The target is TATA-box-binding protein.

Target sequence: MSDEDRLVVVNVVASTRVAEELDLPEIAIELNCEYEPEQFPGVVYRVTDPRLAILMFRSGRAVCTGGKNEQNIHTGIERMIADLRAADIETWDLKDVKIEVQNMVATYALHYPEDYDGISKDVDQRMKIVKDPGHKDSNSGGWRAPTEEEVAMPEDTSPLTTLPVGEPLAGLPRHLNLNHLTFHLPFDKVEYEPEQFPGLIYRIDYPKVVCLIFGSGKMVITGARHKDEILEAIEFIKDELADLLYE

Starting binder sequence: MSFEDLKKFLEELGVDDEELLEDFREDIIEAETEEEAKEAINKFYERAMRKIAEKNKEDYKLIAKYISALSAYLTIILVLWEEFKEKLKKEKEQ

Computed backbone of the complex, before any changes:
């Protein structure tokens, strides 16, 4: 199992506004898009690379879903605007278009595959990311806020599944004792009711995300609005687990 | 988009909780601003996410997929919240 299998971004959902108003019947004809207003009030614009759906509404607002990173969202929206303009449909200038990531959902595995004591050959790459925790202003958009560093990275906007997330916890049990973790974690941030749900629900305040943690060491991370928030949440959970696992 | 459409969507995700749905309906009808609508949506999201997790047990990949679908649907509702609110009020009056 490679590092790509450890972190998987399931989806990135964003919203934006590209015009004061949009003539949806015109767009459907000119761009040959799905439009069934009796069933759904938006036009469906599909992108194949990256694979996305962008839903346009009469108000000029749009919802973009299916992305695996923030760059997918930006690329898709810019392509949509270019197609609209090529069809002589008025949009705002790109400098006036604001894209807001509404949610990112990911899965993560705390365990490396069968080699608990080994560090993958990609550890150096993961160490760079983890050891440079980025800026605490996760609302500013962009990893570490400095765009210069993003441009210097070969695949800064690459899928999160290719970025390592630090070292595995040494000696991590194959099955986590969630009841033990719950007992020693802040009661106002943790929910564990195994008769209803076998995982631990952990609410992190900074970054503001929710983590579902299973006894298998698998996690679901949701509520993030930026890729570094996912990585920070993972590091936070690893730190909490290390403190408790070695008591 | 109607309330019934939302209910059917949630049923596909394994969420069948009438109290949750009615609380959301009331919160959206009472919303006066987009920020209030977003707050209602966030509250609903957290509660629906918990139901999805409870229904699907240890299938974390399916839970993540369903939470993603929920998030996308609720983002559409946020963008259309005024039209959604007006539909909810009309349906309640009938």
């Amino acid at each position: 199992m490679s590092d790509e299998d450890r972190l998987v971004v399931v989806n990135v959902v964003a919203s934006t506004r590209v015009a004061e108003e949009l003539d949806l019947p015109e767009i459907a004809i000119e761009l040959n898009c799905e439009y069934e207003p009796e069933q759904f009030p938006g036009v469906v614009y599909r992108v194949t690379d990256p694979r996305l759906a962008i839903l346009m509404f009469r108000s000029g607002r749009a919802v973009c879903t299916g992305g695996k990173n923030e760059q997918n969202i930006h690329t898709g929206i810019e392509r949509m605007i270019a197609d609209l303009r090529a069809a002589d449909i008025e949009t705002w200038d790109l400098k006036d278009v604001k894209i807001e990531v509404q949610n990112m959902v990911a899965t993560y595995a705390l365990h490396y595959p069968e080699d608990y004591d080994g560090i993958s050959k990609d550890v150096d790459q993961r160490m760079k990311i983890v050891k440079d925790p980025g800026h605490k202003d996760s609302n500013s958009g962009g990893w570490r806020a400095p765009t210069e560093e993003e441009v210097a990275m070969p695949e800064d906007t690459s899928p999160l599944t290719t970025l390592p997330v630090g070292e595995p916890l040494a000696g991590l049990p194959r099955h986590l004792n969630l009841n033990h973790l719950t007992f020693h974690l802040p009661f106002d941030k943790v929910e564990y009711e195994p008769e209803q749900f076998p995982g631990l629900i952990y609410r992190i305040d900074y970054p503001k995300v929710v983590c579902l943690i299973f006894g298998s060491g698998k996690m679901v991370i949701t509520g993030a609005r930026h890729k570094d928030e996912i990585l920070e949440a993972i590091e936070f959970i690893k730190d909490e687990l290390a403190d408790l696992l070695y008591e | 988009m109607s309330f019934e459409d939302l209910k059917k969507f949630l049923e596909e995700l394994g969420v069948d909780d009438e109290e949750l749905l009615e609380d959301f309906r009331e919160d959206i009808i009472e919303a006066e601003t987009e920020e209030e609508a977003k707050e209602a949506i966030n509250k609903f999201y957290e509660r629906a996410m918990r139901k999805i997790a409870e229904k699907n047990k240890e299938d974390y990949k399916l839970i993540a997929k369903y939470i993603s679908a929920l998030s996308a649907y609720l983002t559409i509702i946020l963008v259309l919240w005024e039209e959604f609110k007006e539909k909810l009020k009309k349906e309640k009056e009938q």

All structures here are computed models of target and binder together, and all binding outcomes are predictions from them, not measurements.

## Mutant 1: Glu83

Mutating the binder's glutamate 83 to aspartate leaves predicted affinity about the same. Glu83, in helix 4, only grazes the target's Arg58, and the shorter aspartate makes no lasting contact. That marginal interaction seems to contribute little. The starting design remains the running best.

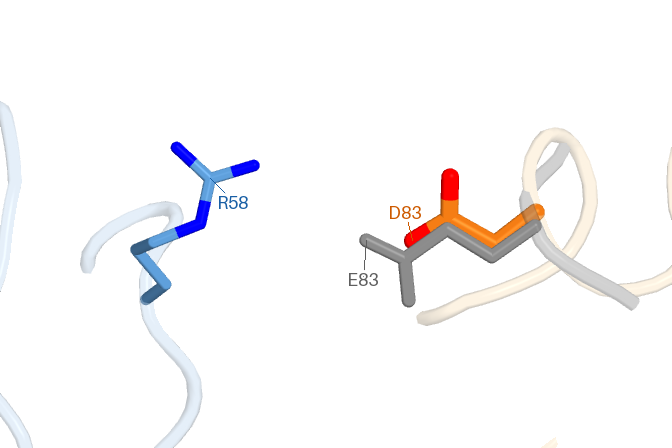
Glutamate 83 to aspartate beside the target's Arg58, with the old side chain gray, the new one orange and target residues blue. In every panel, a dashed line is a polar contact in that particular model; the text goes by what most predictions agree on, which may be fewer bonds.

## Mutant 2: Glu58

Glutamate 58 to leucine makes no real difference to predicted affinity. From a binder loop, Glu58 rests against the target's Pro198, whereas leucine finds no steady partner. A greasier side chain is unlikely to help without a surface to bury against. The mutation is dropped.

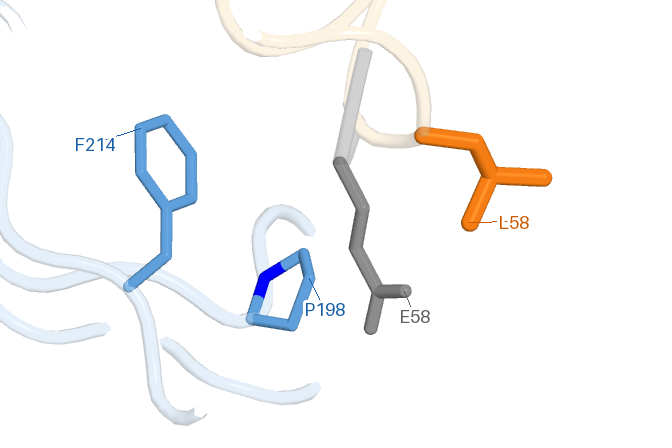
Glutamate 58 to leucine, with the target's Pro198 and Phe214.

## Mutant 3: Ala53, Tyr60 and Lys65

With alanine 53 to glycine, tyrosine 60 to lysine and lysine 65 to arginine, predicted affinity falls sharply. The binder can no longer be placed reliably on the target. Previously, Ala53 in helix 3 met the target's Phe197, while in helix 4 Tyr60 lay against Thr107, Phe214 and Lys218, and Lys65 just reached Val10.

Glycine may weaken its helix, and Lys60 would replace an aromatic ring with a positive charge near the target's Lys218. Neither explanation can be isolated, and all three mutations are discarded.

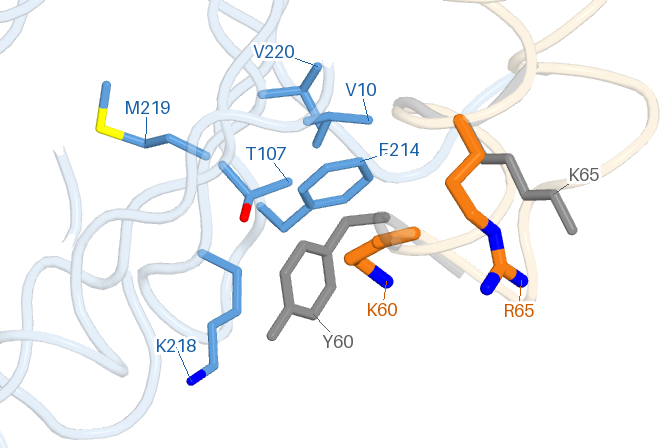
Tyrosine 60 to lysine and lysine 65 to arginine, laid onto the earlier design's pose, with the target's Val10, Thr107, Phe214 and Lys218.

## Mutant 4: Leu62

Predicted affinity rises when leucine 62 becomes tyrosine. Neither side chain holds a steady target contact at this helix 4 position, so direct packing does not explain the gain. Elsewhere, the binder's Phe9 now meets the target's Ala145, and its Lys65 forms a salt bridge with the target's Glu148, suggesting an indirect effect. This mutant becomes the running best.

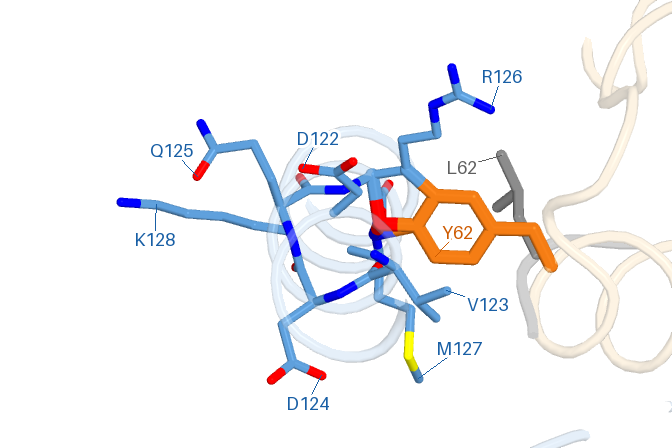
Leucine 62 to tyrosine, with the old binder laid onto the new pose and target residues Asp122 through Lys128 drawn.

## Mutant 5: Lys38

Changing lysine 38 to methionine lowers predicted affinity. From helix 3, Lys38 makes a salt bridge with the target's Glu100 and a hydrogen bond to Gln102, although it also sits near the like-charged Arg225. Methionine merely brushes Gln102 and Arg225. Losing the polar interactions apparently outweighs any relief from repulsion, and Lys38 stays.

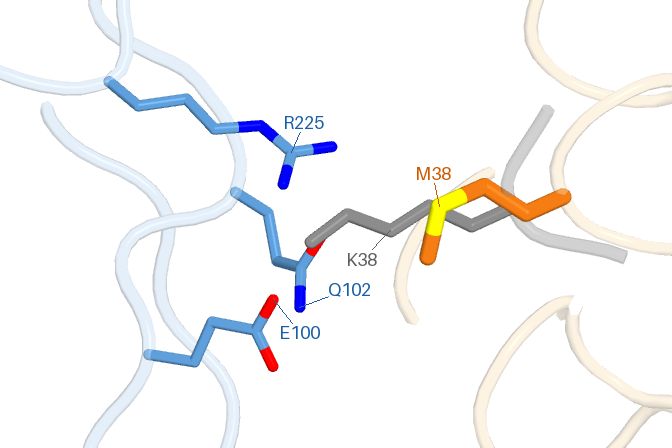
Lysine 38 to methionine, with the target's Glu100, Gln102 and Arg225.

## Mutant 6: Ala64

Alanine 64 to methionine brings a steep fall in predicted affinity. The methyl group of Ala64, in helix 4, sits against the target's Val220; with methionine, no dependable bound arrangement emerges. Both residues are nonpolar, so the likely problem is size. The running best keeps alanine.

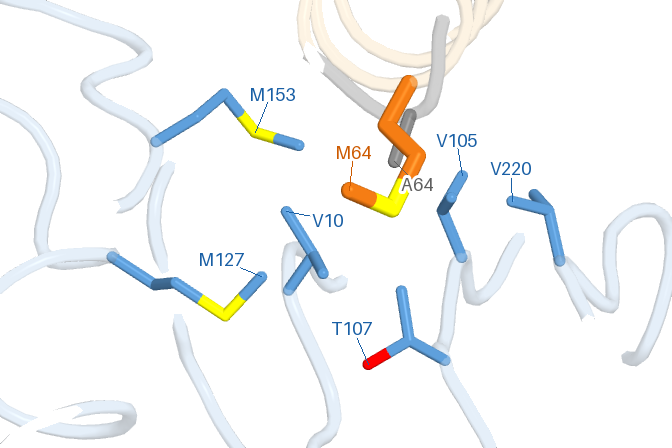
Alanine 64 to methionine, with target residues including Val105, Thr107 and Val220.

## Mutant 7: Asp59

When aspartate 59 becomes glutamine, predicted affinity falls a long way. Asp59 has no steady target contact, yet the mutant's position on the target becomes uncertain, so the contacts offer no explanation. Aspartates just ahead of a helix often stabilize its first turn, and this loop residue might do so for helix 4. Asp59 is retained.

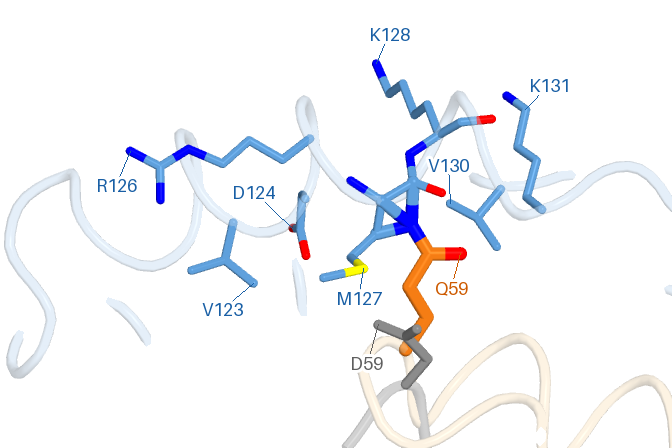
Aspartate 59 to glutamine, with target residues including Asp124, Arg126 and Lys128.

## Mutant 8: Lys8, Ala64 and Tyr66

Combining lysine 8 to glutamate, alanine 64 to leucine and tyrosine 66 to serine makes predicted affinity fall heavily. Again the model yields no trustworthy complex. Beforehand, Lys8 in helix 1 skims the target's Ser140, Ala64 contacts the target's Val220, and Tyr66 in helix 4 has no regular partner. Crowding at position 64 would fit mutant 6, but the other mutations could contribute. None is kept.

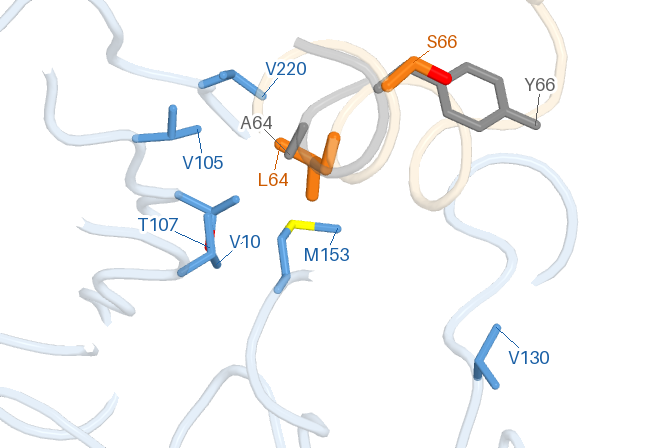
Alanine 64 to leucine and tyrosine 66 to serine, with target residues including Val10, Val105 and Val220.

## Mutant 9: Lys57, Ile67 and Ile76

Together, lysine 57 to glycine, isoleucine 67 to leucine and isoleucine 76 to valine raise predicted affinity. In the loop, Lys57 leaned on the target's Pro198, while glycine only skims that region. In helix 4, Leu67 preserves contact with the target's Val105 and Thr222. The smaller Val76 gives up the target's Leu55 but keeps Phe40, Phe57, Val63 and Trp143.

Glycine may ease the turn, and leucine generally suits helices better than isoleucine, but no mutation can take individual credit. All three enter the running best.

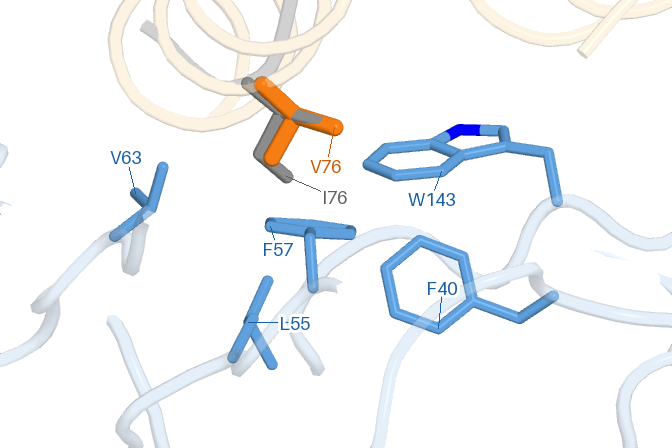
Isoleucine 76 to valine, with the target's Phe40, Leu55, Phe57, Val63 and Trp143.

## Mutant 10: Lys65

Lysine 65 to alanine gives a rise in predicted affinity. In the current running best, this helix 4 lysine no longer shows its salt bridge and only grazes the target's Met153. Alanine nestles against the target's Pro146 and Val151. In helix 1, the binder's Phe9 and Leu13 also gain contacts along the target's Trp143 to Ala145 stretch. Removing a long, charged side chain plausibly lets this target loop settle closer. Ala65 is carried forward.

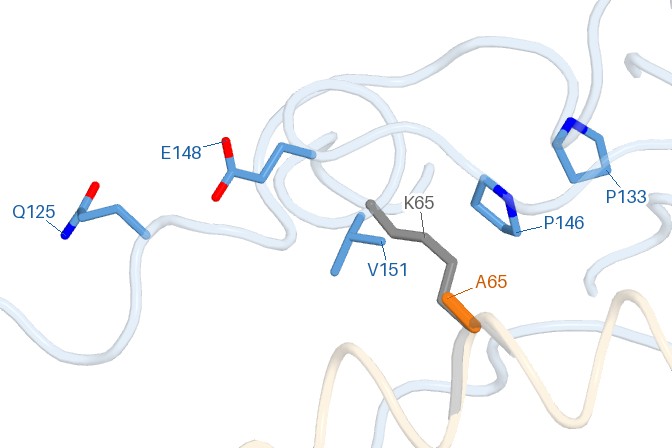
Lysine 65 to alanine, with target residues including Pro146, Glu148 and Val151.

## Mutant 11: Glu46

Predicted affinity rises with glutamate 46 to tyrosine. This helix 3 position trades a salt bridge with the target's Arg203 for packing against Lys208 and Val210. The binder's Asp5 and Lys8 also pick up the target's Ser140 and Asn139, respectively. A ring covering valine and the hydrocarbon part of lysine may be worth more here than a charge pair. Tyr46 joins the running best.

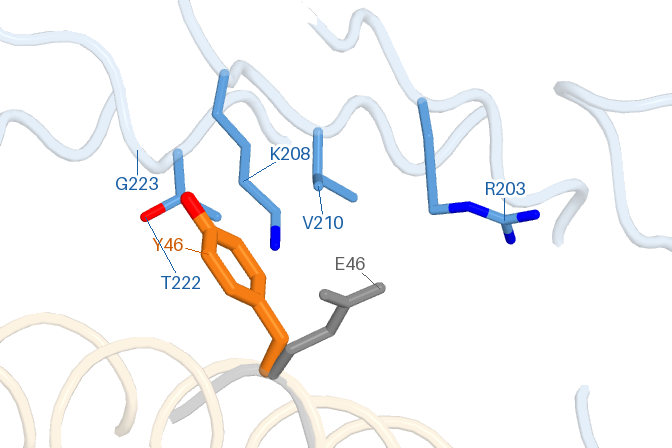
Glutamate 46 to tyrosine, with target residues including Arg203, Lys208 and Val210.

## Mutant 12: Tyr73

Replacing tyrosine 73 with serine causes a large fall in predicted affinity. Both side chains touch the target's Trp143 from helix 4, but serine offers far less surface to the tryptophan ring, which probably matters. The binder's Tyr46 and Tyr62 also lose contact with the target's Lys208 and Val151, respectively. Tyr73 stays.

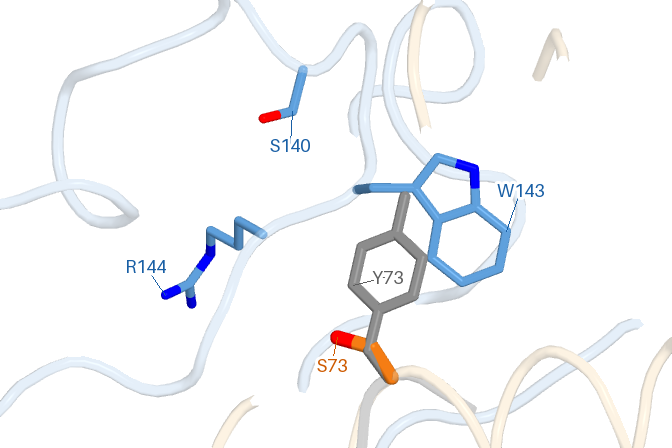
Tyrosine 73 to serine, with the target's Ser140, Trp143 and Arg144.

## Mutant 13: Tyr60

Tyrosine 60 to threonine makes predicted affinity fall steeply. Threonine still touches the target's Phe214, Lys218 and Val220 but loses Thr107, and the binder's Ile63 shifts from the target's Phe197 toward Phe214 and Val220. A short, branched side chain seems unable to fill the ring's space. Mutant 3 also removed this ring and fared poorly. The running best is unchanged.

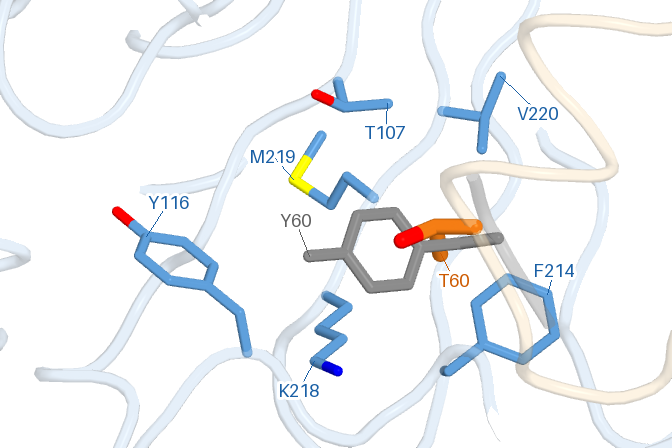
Tyrosine 60 to threonine, with target residues including Thr107, Phe214, Lys218 and Val220.

## Mutant 14: Arg50, Tyr66 and Thr75

For arginine 50 to histidine, tyrosine 66 to phenylalanine and threonine 75 to glutamine, predicted affinity falls. In helix 3, position 50 exchanges its salt bridge with the target's Glu191 for a hydrogen bond and packing. Phe66 keeps the target's Pro146 and adds Ala145, while Gln75 adds the target's Ser15 to Val13, Val63 and Gln102.

Meanwhile, the binder's Lys38 loses its salt bridge with the target's Glu100. The lost charge pairs may outweigh the added contacts, though the responsible mutation is unclear. All are set aside.

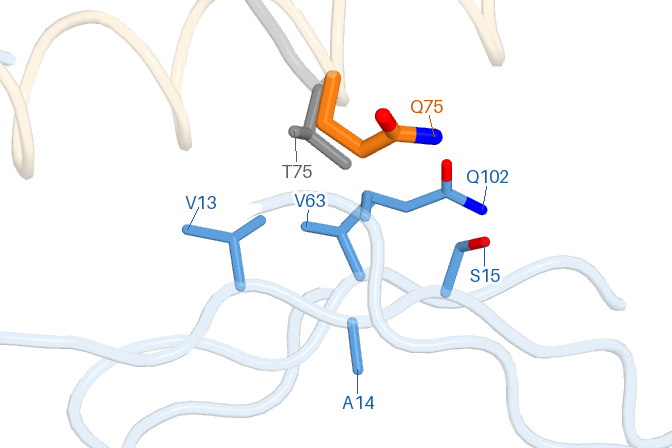
Threonine 75 to glutamine, with target residues including Val13, Ser15, Val63 and Gln102.

## Mutant 15: Ser71, Ala72 and Val76

Serine 71 to phenylalanine, alanine 72 to threonine and valine 76 to phenylalanine together lower predicted affinity. All lie in helix 4. Phe71 touches the target's Gln102 and Asn103 but cannot make serine's hydrogen bond to Asn103. Thr72 gains hydrogen bonds to the target's Asn11 and Thr65 while losing Trp143, and Phe76 adds the target's Leu55. The missing serine bond or the added bulk could be responsible. None is carried forward.

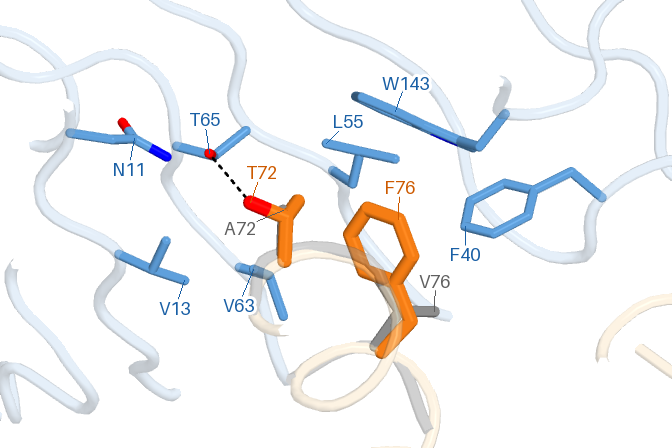
Valine 76 to phenylalanine and alanine 72 to threonine, with target residues including Asn11, Leu55, Thr65 and Trp143.

## What the target wants

The overall best is mutant 11, with predicted affinity far above the starting design's and a confidently modelled interface. It carries Tyr46, Gly57, Tyr62, Ala65, Leu67 and Val76.

Final binder sequence: MSFEDLKKFLEELGVDDEELLEDFREDIIEAETEEEAKEAINKFYYRAMRKIAEKNGEDYKYIAAYLSALSAYLTVILVLWEEFKEKLKKEKEQ

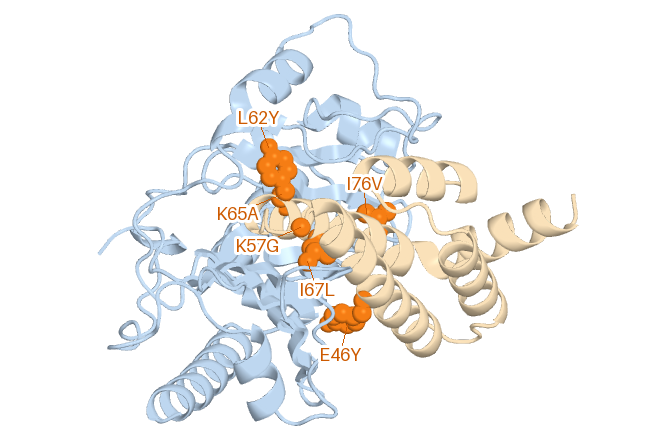
The final complex, with the target pale blue, the binder pale orange and side chains that differ from the start as orange spheres.

The predictions favor a largely nonpolar helix 4 lying along the target's strands. They support aromatic rings at binder position 60, against the target's Phe214 and Val220, at 73, against Trp143, and at 46 in helix 3, against Lys208 and Val210. Tyr62 also helps, possibly indirectly. Alanine suits binder positions 64 and 65. Moderate aliphatic side chains fit at 67, on the target's Val105, and at 76, among Phe40, Phe57 and Val63, although these were only tested in combinations.

Among polar contacts, the predictions favor keeping the binder's Lys38 paired with the target's Glu100. Less directly, they support Arg50 with the target's Glu191 and Ser71 with the target's Asn103. Binder positions 58 and 83 tolerate the substitutions tried. The changes to avoid are enlarging Ala64, shrinking Tyr60 or Tyr73, removing the charge of Lys38, and replacing Asp59 with glutamine, even though that aspartate has no steady contact with the target.